Client: The target is a helix-turn-helix DNA binding domain protein from unclassified Caudoviricetes: MDQPVTPVVSAAFDNPEEGTTATVDRLVMAASYWKISDSALRTLIYLTALACSSDKVISMTVPTADLDELERRGLARRDASRSDRVVLL

The starting design is an 88-residue minibinder: NKKREEIDIDEDELQKVLDKIFEKMKSVMDEINEKFEEKLKNASEEDREKIIEEMKKEMREKFMKIFKEDGKKGIQELIDKKEEEEKN

Structure prediction before any mutation:
Amino acid sequence: MDQPVTPVVSAAFDNPEEGTTATVDRLVMAASYWKISDSALRTLIYLTALACSSDKVISMTVPTADLDELERRGLARRDASRSDRVVLL
Amino acid sequence: NKKREEIDIDEDELQKVLDKIFEKMKSVMDEINEKFEEKLKNASEEDREKIIEEMKKEMREKFMKIFKEDGKKGIQELIDKKEEEEKN
Repeated sequence: MDQPVTPVVSAAFDNPEEGTTATVDRLVMAASYWKISDSALRTLIYLTALACSSDKVISMTVPTADLDELERRGLARRDASRSDRVVLL
Repeated sequence: NKKREEIDIDEDELQKVLDKIFEKMKSVMDEINEKFEEKLKNASEEDREKIIEEMKKEMREKFMKIFKEDGKKGIQELIDKKEEEEKN
């Protein structure tokens, strides 16, 4: 049984001037206080690592349900104009 | 002002690097949450904010190290490999 997947070509921080430290703090809060699934946490970590680690645009797929969960928790949002772009909140 | 360049990395190789990061971060999270759960049990309401900030600082330091050592270097190695393959 195939899970729906969403292609992602980029992940970006909502406020790039806050940078990696603010995004890591948000990840710490998600890991410590929000009871998100292991799958959604894995996806959040993937997207954070991509946003922190490279100046290049790198494509990957992630489970759509994970993005839905992250959006419900306010941890990420798909860009309204391009659903293959994710904003880390 | 330039757009970031697009690069097509083998998704299986990318996922191996990202899985390593996830496993290390999960181990750190479990270790730190366990350590600080006990501190929070014994804390007054007044001390809770200080304990939470200490926990965040420790996690931040360990997460940044993982991102720098396994994330940035691992992903850059994949980028370098792909760019080398594209040279003639």

Where do they meet?

Consultant: The binder's opening loop pairs backbone to backbone with target Val57. Its first helix lies across target Met60, Tyr46, Ile45 and Arg42, and its second covers target Val24, Asp25, Val28 and Ala49. None of these binders has been made or assayed; all structures and binding effects are predictions.

Client: How does changing binder arginine 4 to lysine and methionine 29 to histidine affect the bound state?

Consultant: It is predicted to be stabilised, so this becomes the parent sequence, which the next round builds on. In the loop, Lys4 gives up arginine's hydrogen bonds to the target backbone and rests against target Asp55 and Val57. In the first helix, His29 keeps target Ala31 but loses Leu41. These contacts don't readily explain the gain.

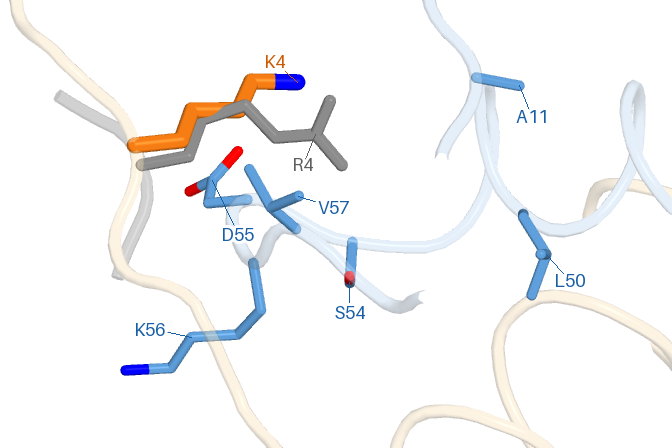
Arginine 4 to lysine, old side chain gray and new orange, with target residues including Asp55, Lys56 and Val57 in blue. Dashes in these pictures mark polar contacts in a single prediction; the text goes by what most predictions agree on, which may be fewer bonds.

Client: With leucine 18 to glutamate, arginine 60 to aspartate, and phenylalanines 63 and 67 to tyrosine, is the complex more or less stable?

Consultant: Far less stable in prediction, with no reliable placement. Binder Leu18 lies against target Tyr46 and Met60, Arg60 pairs with target Asp25, and both phenylalanines meet target Val24. Burying polar groups and facing one acid with another could both be costly.

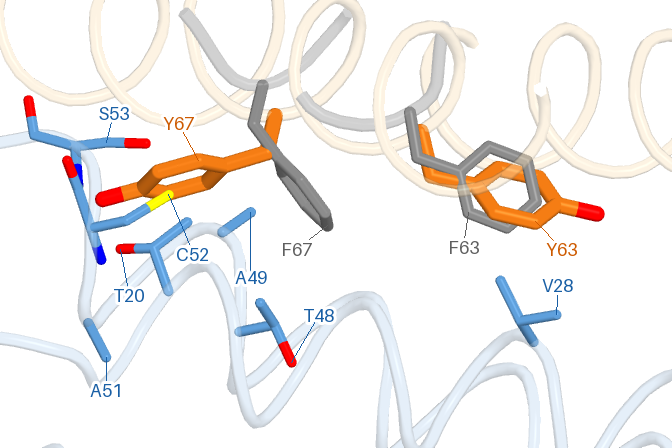
Phenylalanines 63 and 67 to tyrosine, overlaid on the parent's pose near target Val28, Thr48 and Ala49.

Client: Are isoleucine 7 to threonine, leucine 14 to phenylalanine, glutamine 15 to isoleucine and methionine 59 to phenylalanine an improvement or a regression?

Consultant: A large predicted regression, leaving the binding arrangement uncertain. In the parent sequence, these positions touch target Ile58, Leu50, Tyr46 and Val28 respectively. Threonine offers less nonpolar surface, isoleucine cannot make glutamine's hydrogen bond, and the rings may crowd their neighbours.

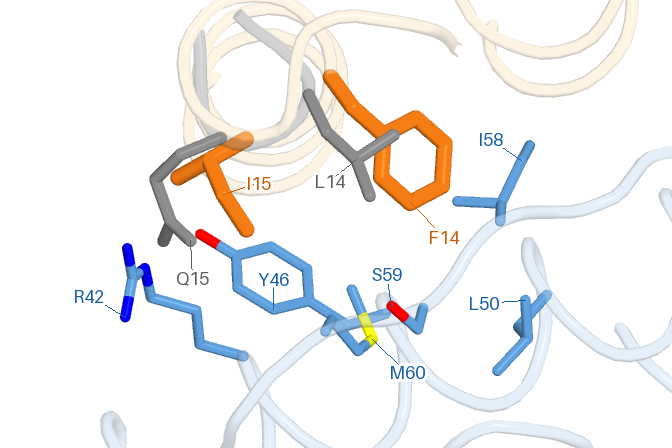
Leucine 14 to phenylalanine and glutamine 15 to isoleucine, near target Tyr46, Leu50 and Met60.

Client: Would lysine 3 to asparagine, phenylalanine 22 to tyrosine, lysine 56 to leucine and lysine 68 to glutamate mature affinity?

Consultant: Yes, predicted affinity rises, and all four join the parent sequence. Binder Tyr22 keeps a ring against target Arg42 and Ile45, Leu56 eases away from target Val28, and positions 3 and 68 make no lasting contact. The source of the gain is unclear.

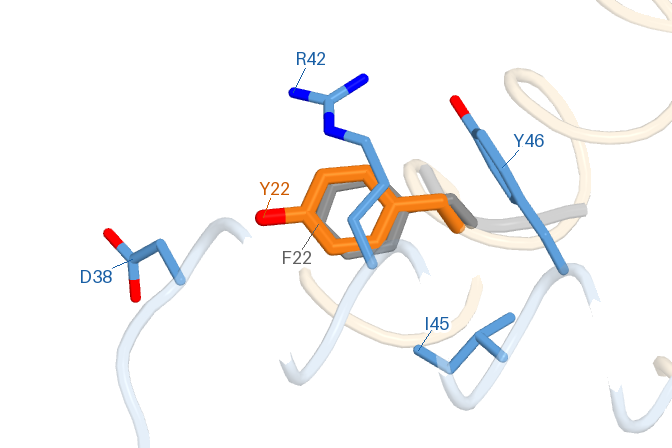
Phenylalanine 22 to tyrosine, beside target Arg42 and Ile45.

Client: What happens to the bound state with glutamates 5 and 6 to aspartate, aspartate 19 to asparagine and arginine 60 to methionine?

Consultant: It is modelled as destabilised. The shorter loop acids lose their salt bridges to target Lys56 and Arg82, and methionine touches target Asp25 without pairing with its charge. Binder Asn19 still hydrogen-bonds to target Tyr46, so the lost charge pairs seem the likelier cause.

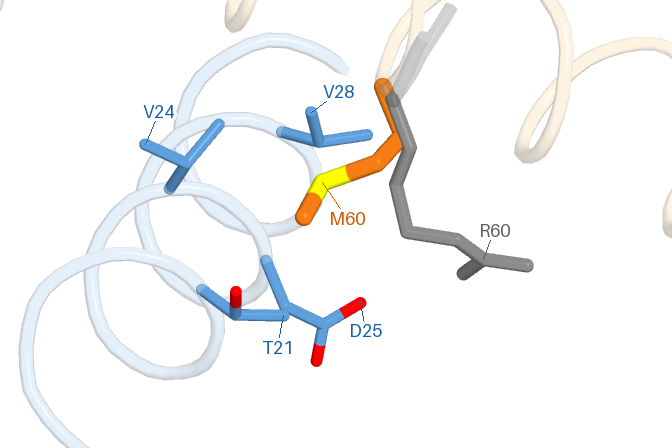
Arginine 60 to methionine, near target Thr21, Val24 and Asp25.

Client: If asparagine 1 to threonine, leucine 14 to phenylalanine, leucine 18 to lysine and leucine 56 to tyrosine go in, how stable is the complex?

Consultant: Much less stable, the prediction says, and no dependable structure emerges. Binder Leu14 and Leu18 both meet target Leu50, whereas positions 1 and 56 hardly engage. Bulk and charge probably disturb that hydrophobic patch.

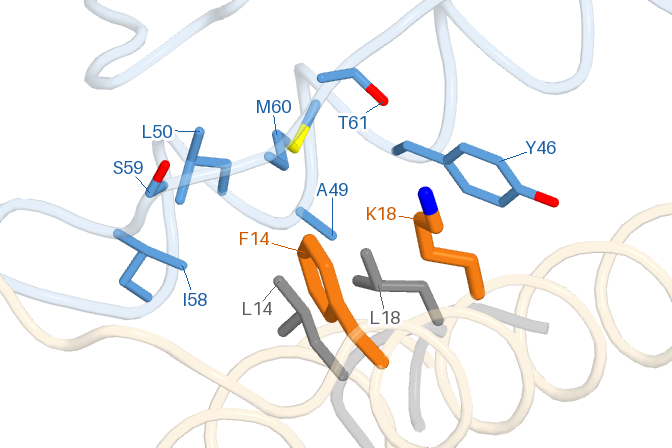
Leucine 18 to lysine and leucine 14 to phenylalanine, near target Tyr46, Leu50 and Met60.

Client: Is arginine 60 to lysine with isoleucine 79 to valine a step forward or back?

Consultant: Neither; predicted binding is on par, and the parent sequence stays. Binder Lys60 preserves the salt bridge to target Asp25, suggesting either positive side chain serves. The smaller Val79 keeps target Lys56 but no longer reaches Ile58.

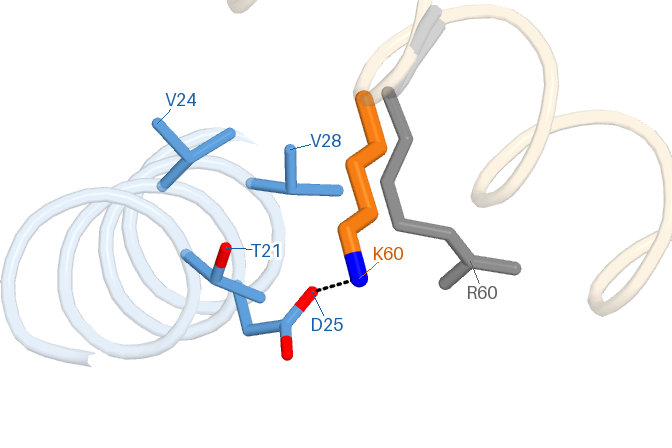
Arginine 60 to lysine, beside target Val24 and Asp25.

Client: Do glutamate 11 to tryptophan and phenylalanine 67 to valine count as affinity-maturing?

Consultant: No, they sharply erode computed affinity. Binder Trp11 stays against target Met60 but loses glutamate's hydrogen bonds to Thr61. Valine reaches target Cys52 alone, where the ring spans target Val24, Leu27, Thr48 and Ala49. Either loss could matter, and other contacts loosen along both binder helices.

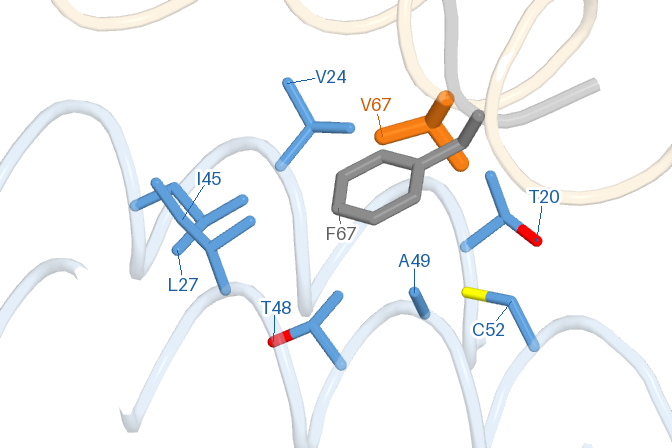
Phenylalanine 67 to valine, among target Val24, Leu27, Thr48, Ala49 and Cys52.

Client: How does the bound state respond to tyrosine 22 to arginine and glycine 71 to proline?

Consultant: It is predicted to be strongly destabilised, with no trustworthy fit. Arginine would replace a ring with a positive charge beside target Arg42. Proline, near target Ser53, could distort the binder's second helix. This round cannot separate the two.

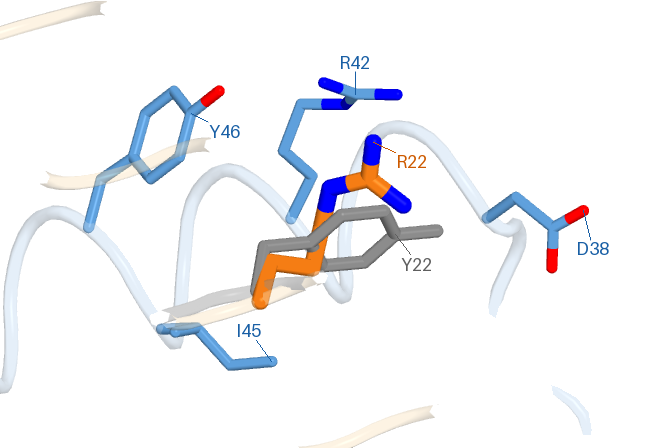
Tyrosine 22 to arginine, overlaid on the parent's pose near target Arg42 and Ile45.

Client: Would glutamine 15 to valine, aspartate 19 to tryptophan, isoleucine 21 to tyrosine and methionine 25 to valine make the complex more or less stable?

Consultant: About equally stable as modelled, so they aren't kept. Hydrogen bonds to target Tyr46 disappear, but binder Trp19 leans on target Arg42, Tyr21 settles against target Ile45 and Ala49, and Val25 retains target Ile45. New packing on the first helix may offset those bonds and some lost second-helix contacts.

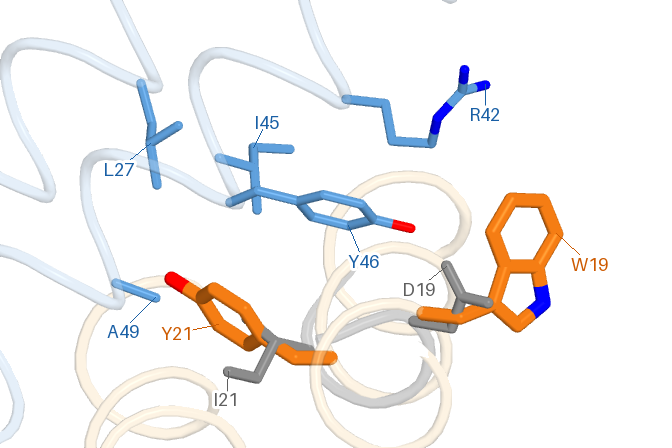
Isoleucine 21 to tyrosine and aspartate 19 to tryptophan, near target Arg42, Ile45, Tyr46 and Ala49.

Client: Does leucine 14 to methionine with aspartate 19 to lysine improve binding or set it back?

Consultant: A major setback is predicted. Binder Met14 shifts from target Leu50 to Ile58, Lys19 loses the hydrogen bond to target Tyr46, and the loop sheds contacts. The previous round tolerates losing that bond, so a positive charge near target Arg42, or the altered fit at 14, seems more likely responsible.

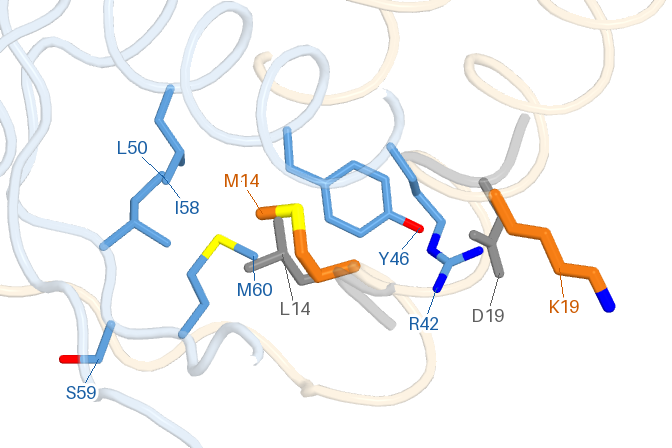
Leucine 14 to methionine and aspartate 19 to lysine, near target Arg42, Tyr46, Leu50 and Ile58.

Client: Does affinity mature with isoleucine 9 to tyrosine, leucine 18 to isoleucine, tyrosine 22 to arginine and arginine 60 to asparagine?

Consultant: No, expected affinity falls steeply, and the binder's position is unresolved. The first two replacements reshape side chains fitted against target Ile58 and Tyr46 respectively. Arginine may again repel target Arg42, and asparagine cannot form a salt bridge with target Asp25.

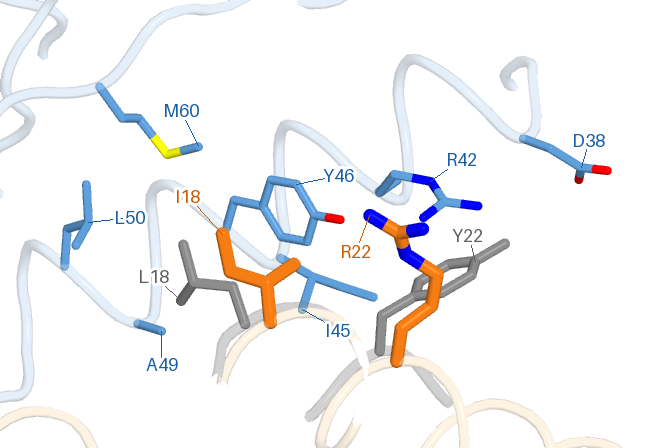
Leucine 18 to isoleucine and tyrosine 22 to arginine, overlaid on the parent's pose near target Arg42, Tyr46 and Leu50.

Client: How would you characterise the bound state after glutamine 15 to phenylalanine, glutamate 38 to aspartate, methionine 59 to isoleucine and glutamate 77 to lysine?

Consultant: Stabilised, by prediction, and all four enter the parent sequence. Binder Phe15 trades a hydrogen bond to target Tyr46 for ring contact with both Tyr46 and Met60. Binder Ile59 keeps target Val28, while positions 38 and 77 stay clear. Elsewhere, binder His29 gains a hydrogen bond to target Ser32. The ring plausibly helps by covering nonpolar surface, though its effect isn't isolated.

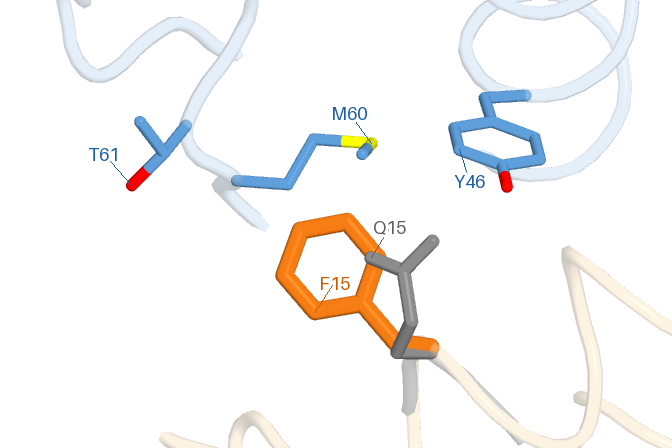
Glutamine 15 to phenylalanine, beside target Tyr46, Met60 and Thr61.

Client: Is the complex more or less stable with glutamate 5 to histidine, glutamate 6 to aspartate, phenylalanine 15 to threonine and methionine 64 to arginine?

Consultant: It is computed to be far less stable. The loop's salt bridges to target Lys56 and Arg82 vanish, and threonine only grazes target Tyr46. Binder Arg64 keeps target Thr20 but leaves Thr21 and Val24. Lost charge pairing and lost packing probably both contribute.

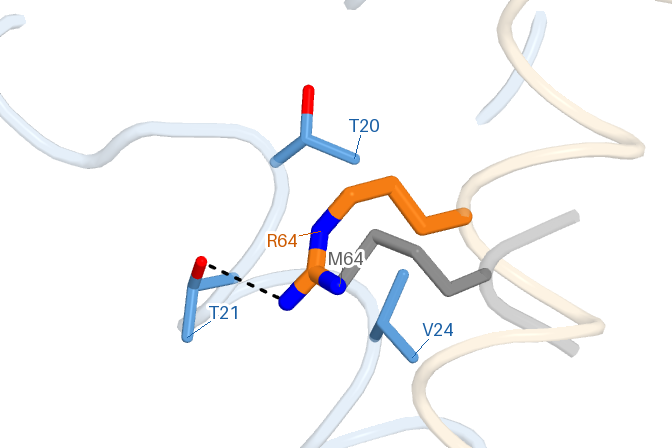
Methionine 64 to arginine, near target Thr20, Thr21 and Val24.

Client: Is glutamate 53 to arginine with methionine 55 to lysine an improvement or a regression?

Consultant: A predicted regression. In the second helix, Arg53 makes no sustained contact, while Lys55 gains a hydrogen bond to target Tyr33. However, binder Glu6, Leu18 and Ile21 lose target Arg82, Met60 and Ile45 respectively. Why such distant contacts shift isn't evident.

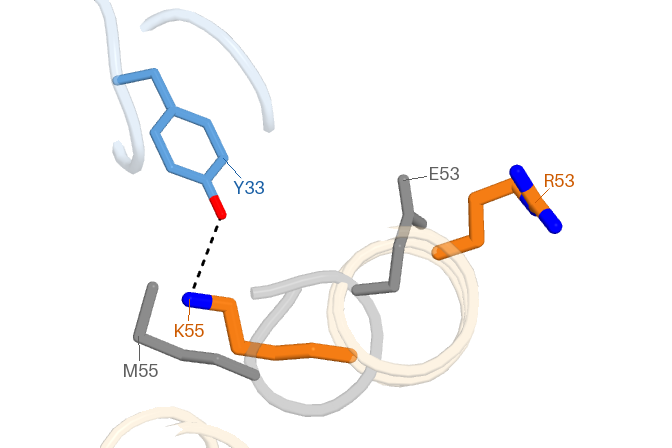
Methionine 55 to lysine and glutamate 53 to arginine, with target Tyr33.

Client: Would lysine 4 to histidine, tyrosine 22 to glutamine, methionine 64 to leucine and phenylalanine 67 to isoleucine be affinity-maturing?

Consultant: No, predicted affinity erodes severely, with no convincing bound arrangement. The binder gives up the ring against target Arg42 and the ring among target Thr23, Val24, Thr48, Ala49 and Cys52. Smaller side chains may underfill these sites, though the replacements facing target Ser54 and Thr20 could also contribute.

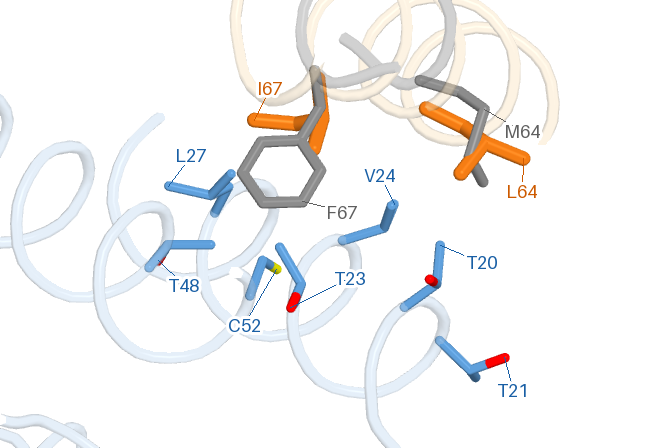
Phenylalanine 67 to isoleucine and methionine 64 to leucine, near target Thr20, Val24, Thr48 and Cys52.

Client: Which design comes out best overall?

Consultant: The current parent sequence, predicted to bind far better than the start: NKNKEEIDIDEDELFKVLDKIYEKMKSVHDEINEKFEDKLKNASEEDREKIIEEMLKEIREKFMKIFEEDGKKGIQKLIDKKEEEEKN

It carries forward Asn3, Lys4, Phe15, Tyr22, His29, Asp38, Leu56, Ile59, Glu68 and Lys77.

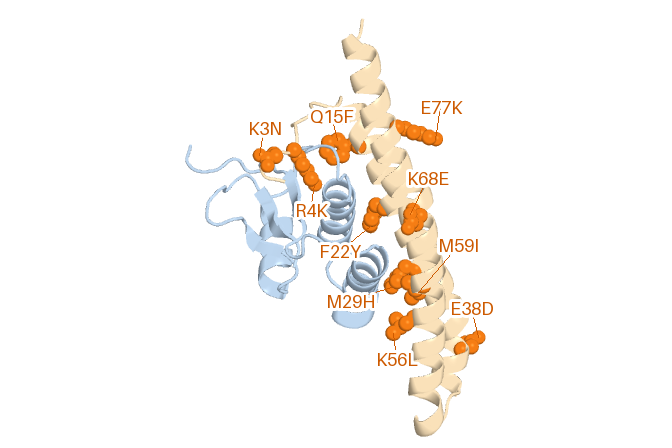
The whole final complex, target pale blue and binder pale orange, with side chains that differ from the start as orange spheres.

Client: What does this target want from a binder?

Consultant: The replacements all come in groups, so individual preferences are inferences. The predictions favor a loop paired with target Val57, with glutamates at 5 and 6 long enough to reach target Lys56 and Arg82, and isoleucines at 7 and 9 against target Ile58.

On the first helix, they favor Glu11 hydrogen-bonding to target Thr61, leucines at 14 and 18 with Phe15 over the patch around target Tyr46, Ile58 and Met60, and an aromatic at 22 against target Arg42. On the second, they favor arginine or lysine at 60 for target Asp25, and nonpolar side chains at 59, 63 and 64 over target Val24 and Val28. They also favor Phe67 bridging target Val24 and Ala49.

They argue against charge at 18, extra bulk at 14, positive residues at 19 or 22, proline within the second helix, and shrinking the ring at 67 or adding a hydroxyl to it.